Single and paired swaps in a nanobody designed against a helix-turn-helix protein

The target was a helix-turn-helix domain-containing protein from Clostridium perfringens.

Target sequence: MCYKISLKNIRSYRKLKGYSQLRLAEEIGTSPATISRLENDREKAPKLDVIEQIGNVLKVSPFDLMELYEK

Starting nanobody, numbered sequentially along the chain: ELQLVESGGGLVQAGGSLTVSCAASGRTISTYVMGWSRQAPGKERELVAGITSSGKTFYADSVKGRFTISRDNAKNTLYLQMNSLKPEDTAMYYCAASGGKSDKGDDDDDALYWGQGTQVTVSG

Modelled complex:
Amino acid sequence: MCYKISLKNIRSYRKLKGYSQLRLAEEIGTSPATISRLENDREKAPKLDVIEQIGNVLKVSPFDLMELYEK
Amino acid sequence: ELQLVESGGGLVQAGGSLTVSCAASGRTISTYVMGWSRQAPGKERELVAGITSSGKTFYADSVKGRFTISRDNAKNTLYLQMNSLKPEDTAMYYCAASGGKSDKGDDDDDALYWGQGTQVTVSG
């Protein structure tokens, strides 16, 4: 059994909350490129503290920013 | 391409209940993160409820326990059940969709779709 995690909901909730990638990056102290990589599942080992920071800024639980699926 | 049309708004007494609906056309909503936002005059738009493609729900603190978001993929419709309504819930309610996949299966990552809104007025 192989589990995978996707962070694509970061983009969805960021847009629903009216944040640009730049604004979100500024609020958590990272770059827009880092936000883009997270949102497109291009970070191989995303740091949990960064996901928590995003959740705190967007006021969305980190669990809602993630999708767990098999394969 | 994806069109969202809200309905079901109206005037309701404080303490009452109301369901608003968002009918989607042009694409299925099953792969989108969907949400309800509201905006009262002089206030910023606020996302009050969201639902992911897997069915995980989000609620703003101001509506937790009173509002329920749901999605019917077969009817291509999003719902917001609003109970125990307060005068401060008075706002234009907008349906929104983000993420998702096009009809060809490609990611629709940059898209953000809004409906025209439906007015909910709660008299106290």
């Amino acid at each position: 059994m192989c589990y995978k995690i996707s962070l694509k909901n970061i983009r969805s909730y960021r847009k629903l909350k009216g944040y640009s990638q730049l604004r979100l990056a500024e609020e958590i102290g990272t770059s827009p490129a880092t936000i883009s990589r997270l949102e497109n599942d291009r970070e191989k080992a995303p740091k949990l503290d960064v996901i928590e920071q995003i959740g705190n800024v967007l006021k969305v639980s980190p669990f809602d920013l993630m999708e767990l699926y098999e394969k | 391409e994806l069109q969202l049309v809200e309905s079901g708004g109206g005037l309701v007494q404080a303490g009452g209940s109301l369901t608003v609906s968002c009918a989607a056309s042009g694409r299925t909503i099953s792969t989108y993160v969907m949400g309800w936002s509201r905006q009262a005059p002089g206030k910023e738009r606020e996302l009050v409820a969201g639902i992911t493609s897997s069915g995980k729900t989000f609620y703003a603190d101001s509506v937790k326990g009173r509002f329920t978001i749901s999605r019917d993929n077969a009817k291509n419709t999003l719902y917001l059940q609003m109970n125990s309504l307060k005068p401060e819930d008075t706002a234009m309610y907008y349906c929104a969709a983000s993420g998702g996949k096009s009809d060809k299966g490609d990611d629709d990552d940059d898209a953000l779709y809004w409906g025209q809104g439906t007015q909910v007025t709660v008299s106290g």

All structures and effects on binding described here came from computation, not from experiment.

The first variant carried I51F in CDR2 of the nanobody, where Ile51 only grazed the target's Tyr13. The swap was predicted to impair binding, so the starting design remained the baseline, the best design so far and the one on which the next variant was built. No reliable bound structure emerged. The isoleucine may have mattered more for the shape of CDR2 than for direct contact.

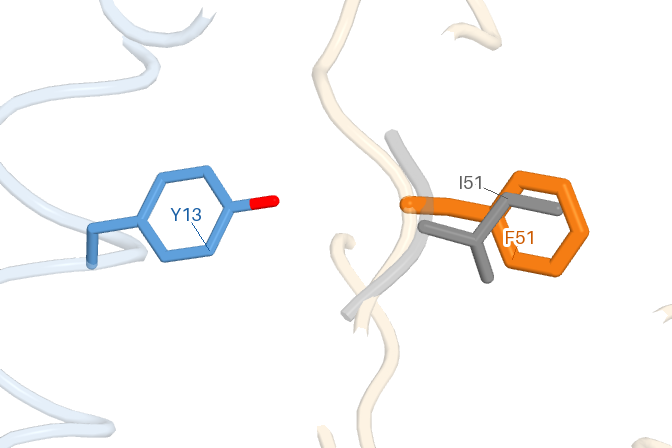
I51F near the target's Tyr13, with the variant laid onto the baseline pose, the old side chain in gray, the new one in orange and the target residue in blue. Only one of the repeated predictions is pictured each time, with dashes for its possible hydrogen bonds; the discussion ignores those that don't recur across predictions.

T52N replaced a threonine that rested against the target's Tyr13 and hydrogen-bonded to its Glu67. This was expected to reduce affinity sharply, and the variant could not be placed on the target with confidence. Asparagine can form hydrogen bonds but lacks threonine's methyl group and compact, branched shape, which probably suited the space beside the aromatic ring.

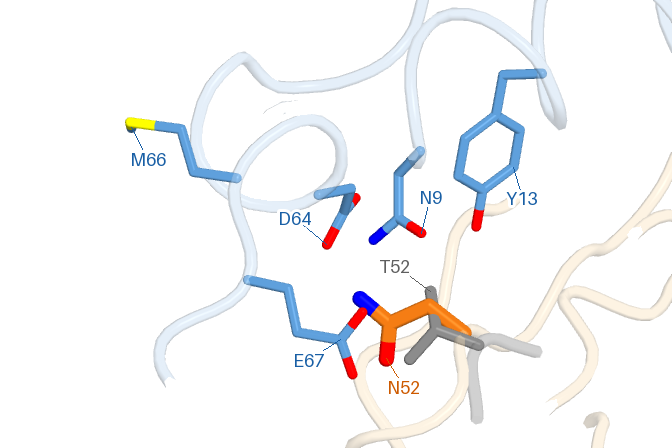
T52N with target residues Asn9, Tyr13, Asp64, Met66 and Glu67.

In CDR3, S98A removed the hydroxyl from a serine lying against Ser12 and Leu16 of a target helix. The swap was predicted to improve binding and entered the baseline. Ala98 touched the same two residues. A likely explanation is that a methyl group suited the neighboring leucine better than a hydroxyl, which is costly to withdraw from water unless it finds a hydrogen-bonding partner.

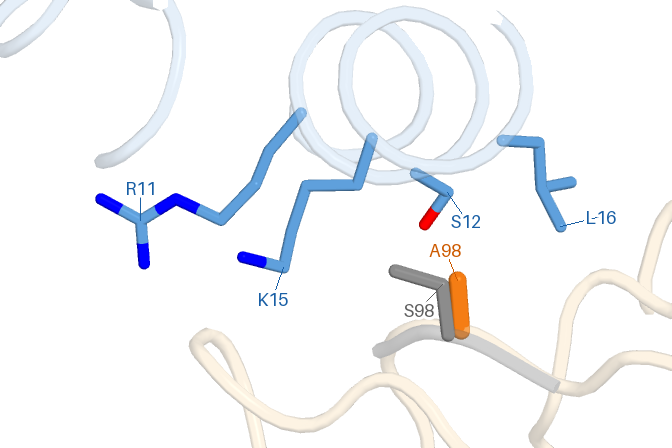
S98A beside the target's Arg11, Ser12, Lys15 and Leu16.

F58Y/D107Y altered two loops. Phe58 in CDR2 had contacted the target's Tyr13, Lys17 and Val60, while Asp107 in CDR3 had formed a salt bridge with its Lys8. The pair was expected to enhance affinity, and both swaps were carried forward. Tyr58 kept the ring's contacts, reached the target's Lys59 and hydrogen-bonded to Lys17, whereas Tyr107 gave up the salt bridge and only brushed the target's Lys8 and Tyr69. The added hydrogen bond may have helped, but neither swap was tested alone.

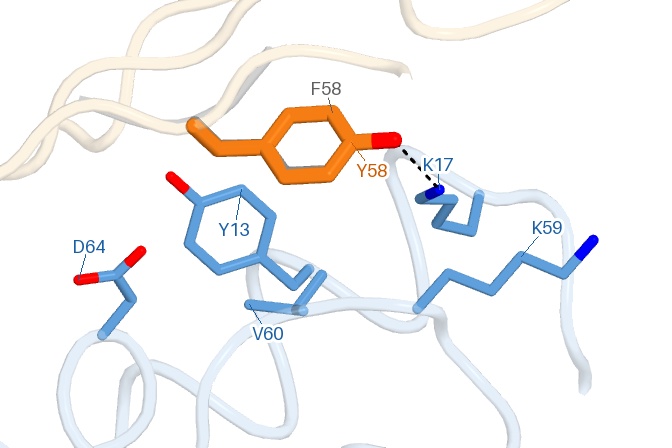
F58Y among target residues Tyr13, Lys17, Lys59, Val60 and Asp64.

V33A/L112K shortened a CDR1 valine that sat against the target's Ser12 and Tyr13, and replaced a CDR3 leucine that lay along its Lys15. The combination was predicted to be severely damaging, and no dependable model of the complex was obtained. Alanine may have left a gap against the helix, and the new lysine may have been repelled by Lys15. Either effect could have been responsible.

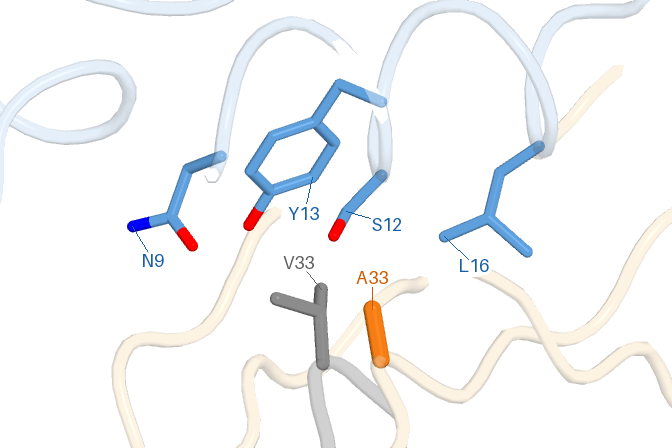
V33A facing Asn9, Ser12, Tyr13 and Leu16 of the target.

V33L/I51L put leucine in place of both the valine on the target's Ser12 and Tyr13 and the isoleucine at the edge of Tyr13. It was expected to reduce affinity greatly. Leu33 additionally reached the target's Asn9, and the nanobody's Trp114 met Leu16, but Leu51 made no lasting contact. The nanobody's Thr52 and Lys56 also lost their packing against Tyr13 and Asp64, respectively. These conservative swaps may have nudged CDR2 out of position.

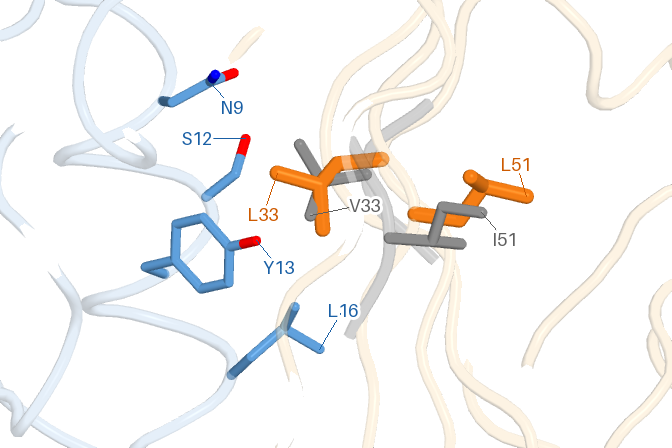
V33L/I51L with the target's Asn9, Ser12, Tyr13 and Leu16.

K56L/A96Y came next. Lys56 in CDR2 had hydrogen-bonded to the target backbone at Phe63 and Met66 and leaned on Asp64, while Ala96 in CDR3 had scarcely reached the target's Leu16. The pair was predicted to impair binding severely and yielded no convincing pose. Leucine's side chain cannot donate the hydrogen bonds that lysine made, and tyrosine may have been too large for the alanine site.

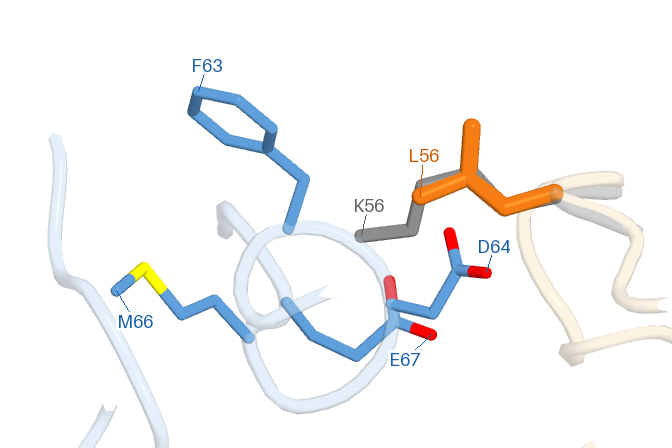
K56L laid onto the baseline pose, with target residues Phe63, Asp64, Met66 and Glu67.

A98S/D110E restored serine at the position facing the target's Ser12 and Leu16, and lengthened a CDR3 aspartate that formed a salt bridge with its Arg11. This variant was predicted to be damaging. Ser98 retained both contacts, while Glu110 lost the salt bridge and made a hydrogen bond from its backbone to the target's Lys15. The result agreed with the earlier preference for Ala98, although the lost charge pair may also have contributed.

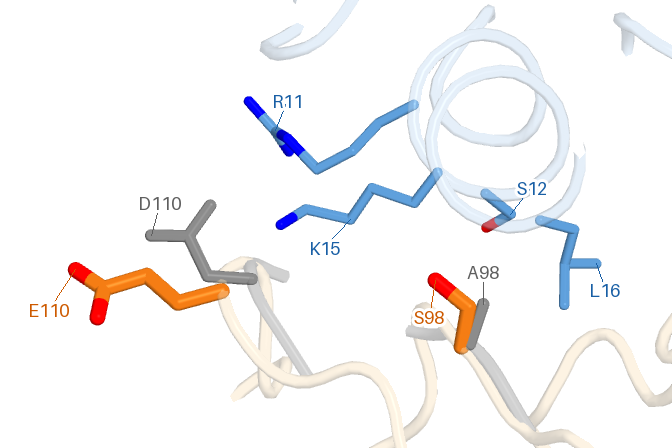
A98S/D110E along target residues Arg11, Ser12, Lys15 and Leu16.

I51Y/K56V exchanged the isoleucine bordering the target's Tyr13 and the lysine that engaged its Phe63, Asp64 and Met66. Together the swaps were expected to reduce affinity substantially. Tyr51 still made only a glancing contact, and Val56 touched Phe63 and Asp64 without the hydrogen bonds to the backbone. Loss of a long, positive side chain at position 56 was a plausible cause, though an aromatic ring at position 51 had already fared poorly alone.

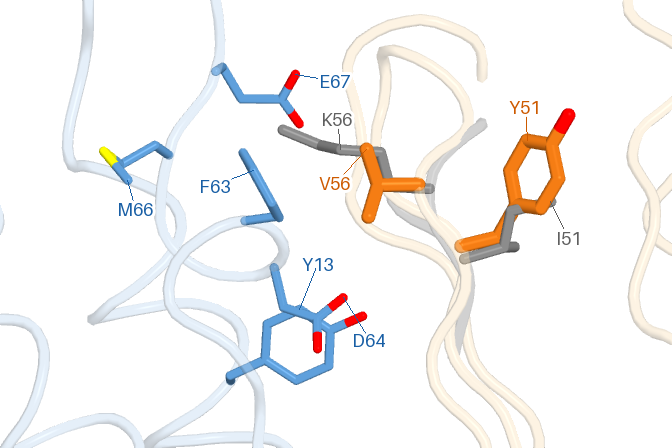
I51Y/K56V with the target's Tyr13, Phe63, Asp64, Met66 and Glu67.

K56R/Y58N replaced the same lysine together with the tyrosine that spanned the target's Tyr13, Lys17, Lys59 and Val60. The pair was predicted to be advantageous, and this variant became the baseline. Arg56 lay against Phe63 and formed a salt bridge with Asp64, while Asn58 touched only Val60. The nanobody's Thr52 traded its hydrogen bond to Glu67 for contact with Asp64. Arginine's broad guanidinium group pairs well with a carboxylate and may have outweighed the lost ring contacts, but the two swaps were not separated.

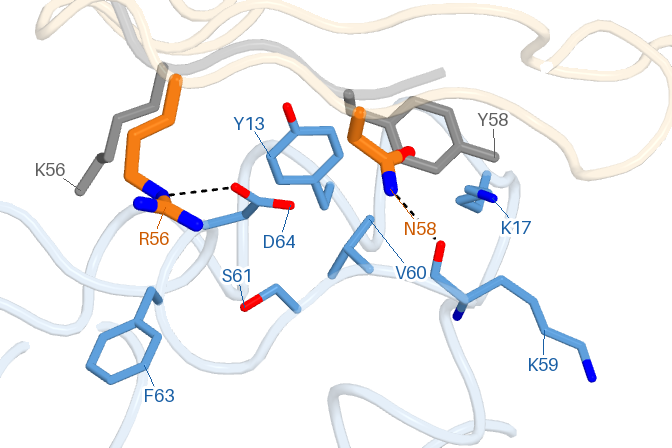
K56R/Y58N with target residues including Tyr13, Lys17, Val60, Phe63 and Asp64.

N58L placed a hydrophobic side chain of similar size where asparagine touched the target's Val60. The swap was predicted to impair binding. Leu58 reached Tyr13 as well as Val60, but the nanobody's Thr52 lost contact with Asp64. The added packing may have disturbed the rest of the loop, or a polar group may have better suited a site bordered by charged residues.

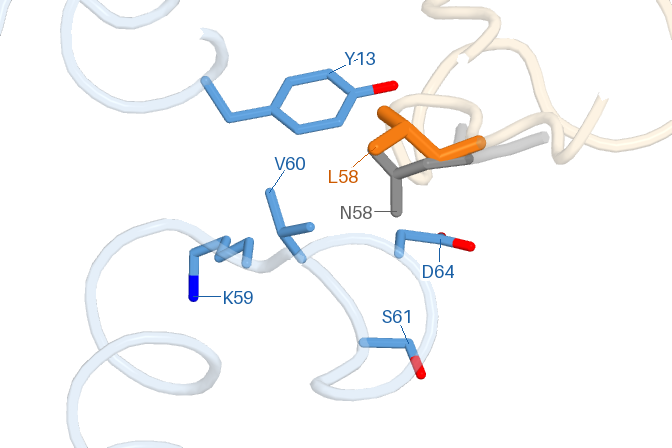
N58L near the target's Tyr13, Lys59, Val60, Ser61 and Asp64.

S54R introduced a positive charge at a CDR2 serine that hydrogen-bonded to the target's Glu67. It was expected to reduce affinity. Arg54 nevertheless lay against Glu67, formed a salt bridge with it and hydrogen-bonded to the target backbone at Leu68. These contacts did not explain the outcome, though immobilizing a long, well-hydrated side chain may have cost more than they returned.

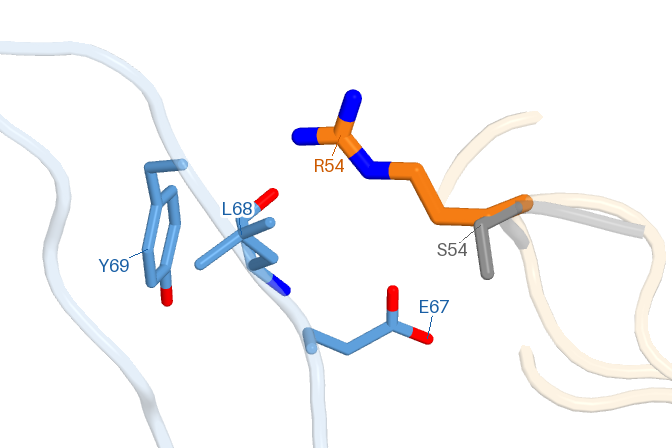
S54R beside target residues Glu67, Leu68 and Tyr69.

T52S/N58I trimmed the threonine that contacted the target's Tyr13 and Asp64 and replaced the asparagine on its Val60. The variant was predicted to be damaging. Ser52 hydrogen-bonded to the target's Glu67 but lost both packing contacts, while Ile58 touched Tyr13, Val60 and Asp64. The missing threonine methyl group may have mattered, as may a second aliphatic replacement of Asn58.

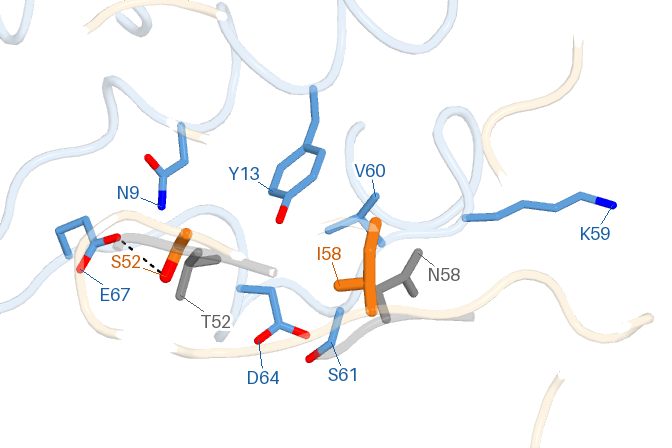
T52S/N58I with target residues including Tyr13, Val60, Asp64 and Glu67.

R56E/G99M reversed the charge of the arginine that engaged the target's Phe63 and Asp64, and added a side chain to a CDR3 glycine just within reach of its Ser12. These swaps were predicted to impair binding greatly. The complex could not be modelled reliably. Glu56 would probably have been repelled by Asp64, and methionine may have crowded the helix or restricted a loop shape available to glycine.

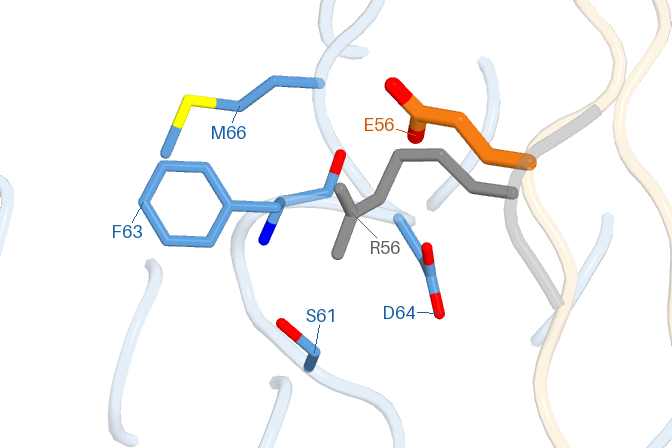
R56E with Ser61, Phe63, Asp64 and Met66 of the target.

I51N/S53D changed the isoleucine at the margin of the target's Tyr13 and a CDR2 serine that, in this baseline, hydrogen-bonded to its Glu67. The pair was expected to reduce affinity. Asn51 remained marginal, while Asp53 formed a salt bridge with the target's Lys8 but also sat against Glu67. Repulsion between the two acids may have offset the new bridge, and losing the hydrophobic isoleucine may have loosened the loop.

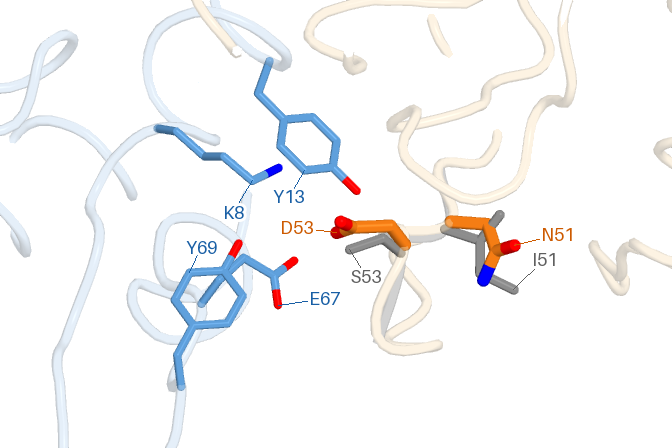
I51N/S53D near the target's Lys8, Tyr13, Glu67 and Tyr69.

S53R/S54K put basic residues in place of both serines that hydrogen-bonded to the target's Glu67. This was predicted to be highly damaging. Arg53 formed a salt bridge with Glu67 and hydrogen bonds to the target's Asn9 and Ser12. Lys54 bonded to Glu67 through its own backbone and also to the backbone of Leu68. The contacts gave no clear reason for the loss, but as with S54R, long side chains seemed less suited to this turn than serine.

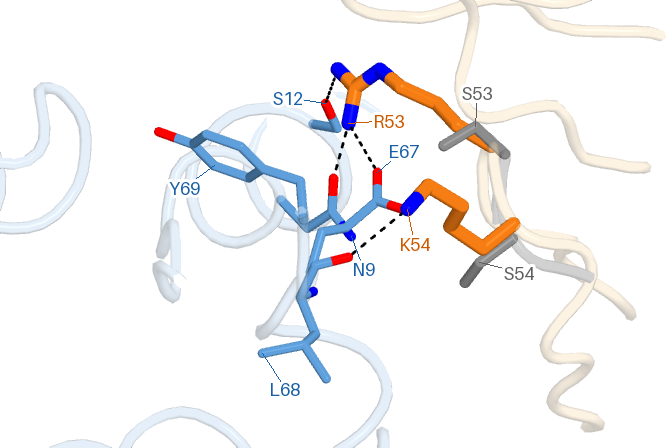
S53R/S54K with target residues Asn9, Ser12, Glu67, Leu68 and Tyr69.

T52I/A96M enlarged the threonine on the target's Tyr13 and Asp64 and the alanine that skimmed its Leu16. The swaps were expected to reduce affinity markedly. Ile52 kept only the Tyr13 contact, and the nanobody's Ser54 lost its hydrogen bond to Glu67. Meanwhile Met96 and Val33 settled against Leu16, and Arg56 gained a hydrogen bond to the target's Ser61 and packing with Asp64. The extra bulk may have shifted CDR2 at a cost these gains could not cover.

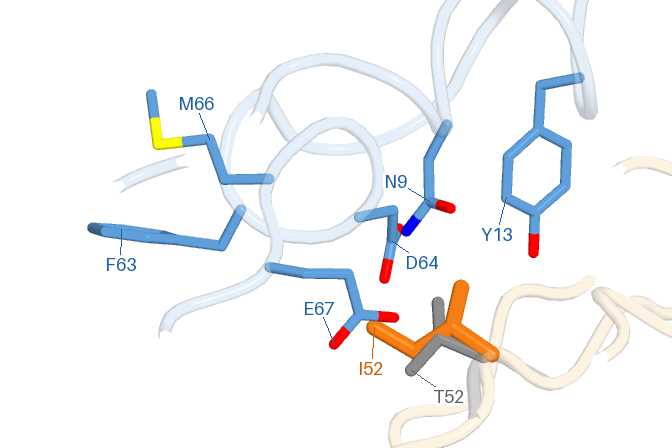
T52I among the target's Asn9, Tyr13, Phe63, Asp64, Met66 and Glu67.

G50F/R56F placed phenylalanines at a CDR2 glycine that lightly touched the target's Tyr13 and at the arginine that engaged its Phe63 and Asp64. The variant was predicted to impair binding severely. The nanobody adopted a different pose, with Phe50 against the target's Asn9, Ser12, Tyr13 and Leu16, and Phe56 against Glu67. The original arrangement probably had no room for a ring at position 50, and it had also lost the salt bridge to Asp64.

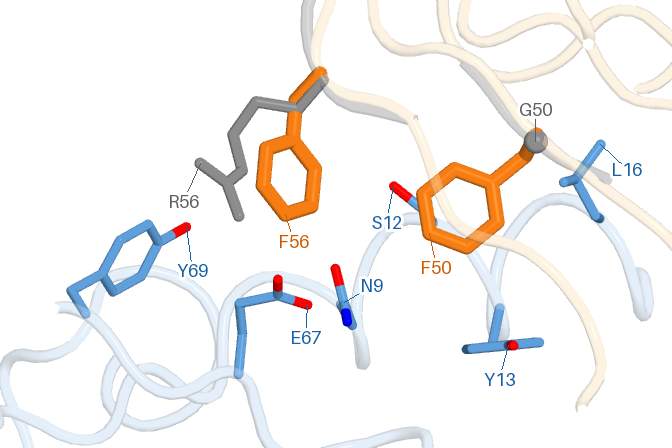
G50F/R56F, with the baseline nanobody laid onto the variant's pose, near target residues Asn9, Ser12, Tyr13, Leu16, Glu67 and Tyr69.

The best design overall was the baseline established by K56R/Y58N. It differed from the start by K56R/F58N/S98A/D107Y, which together were expected to enhance affinity greatly, and its interface was modelled with confidence.

Final sequence: ELQLVESGGGLVQAGGSLTVSCAASGRTISTYVMGWSRQAPGKERELVAGITSSGRTNYADSVKGRFTISRDNAKNTLYLQMNSLKPEDTAMYYCAAAGGKSDKGDYDDDALYWGQGTQVTVSG

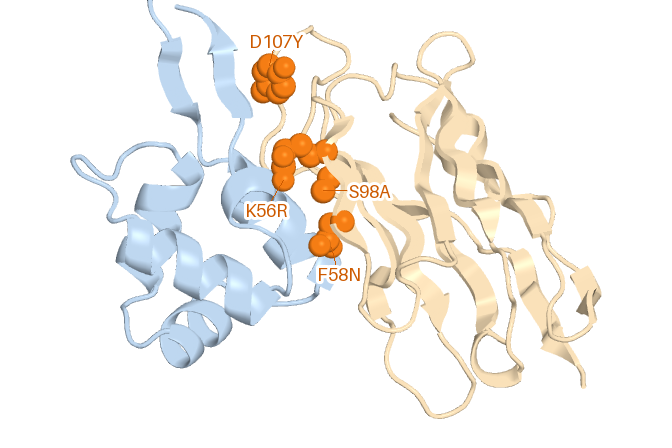
The whole final complex, with the target in pale blue, the nanobody in pale orange and the side chains that differ from the start as orange spheres.

Overall, the predictions favored modest hydrophobic side chains against the target helix bearing Ser12, Tyr13 and Leu16. The nanobody supplied these through Val33, framework Leu47 and Ala98, the only retained swap tested alone. On the same helix, the target's Arg11 paired with the nanobody's Asp109 and Asp110, and its Lys15 lay against Leu112. In CDR2, the preferred residues were threonine at position 52 against the target's Tyr13 and Asp64, small hydrogen-bonding serines at 53 and 54 facing Glu67, and a long, positive side chain at 56 beside Phe63 and Asp64. With Arg56 present, asparagine was favored over leucine at position 58, next to the target's Val60. Tyr107 was retained without evidence of a benefit of its own.

The predictions argued against replacing Ile51, resizing Val33, adding bulk at positions 50, 96 or 99, charging positions 53, 54 or 112, and removing the positive charge at 56, although much of this evidence came from paired swaps. Additional contacts, even salt bridges, often accompanied weaker predicted binding, so the models appeared to favor preserving the close fit of CDR2 over reaching more of the target.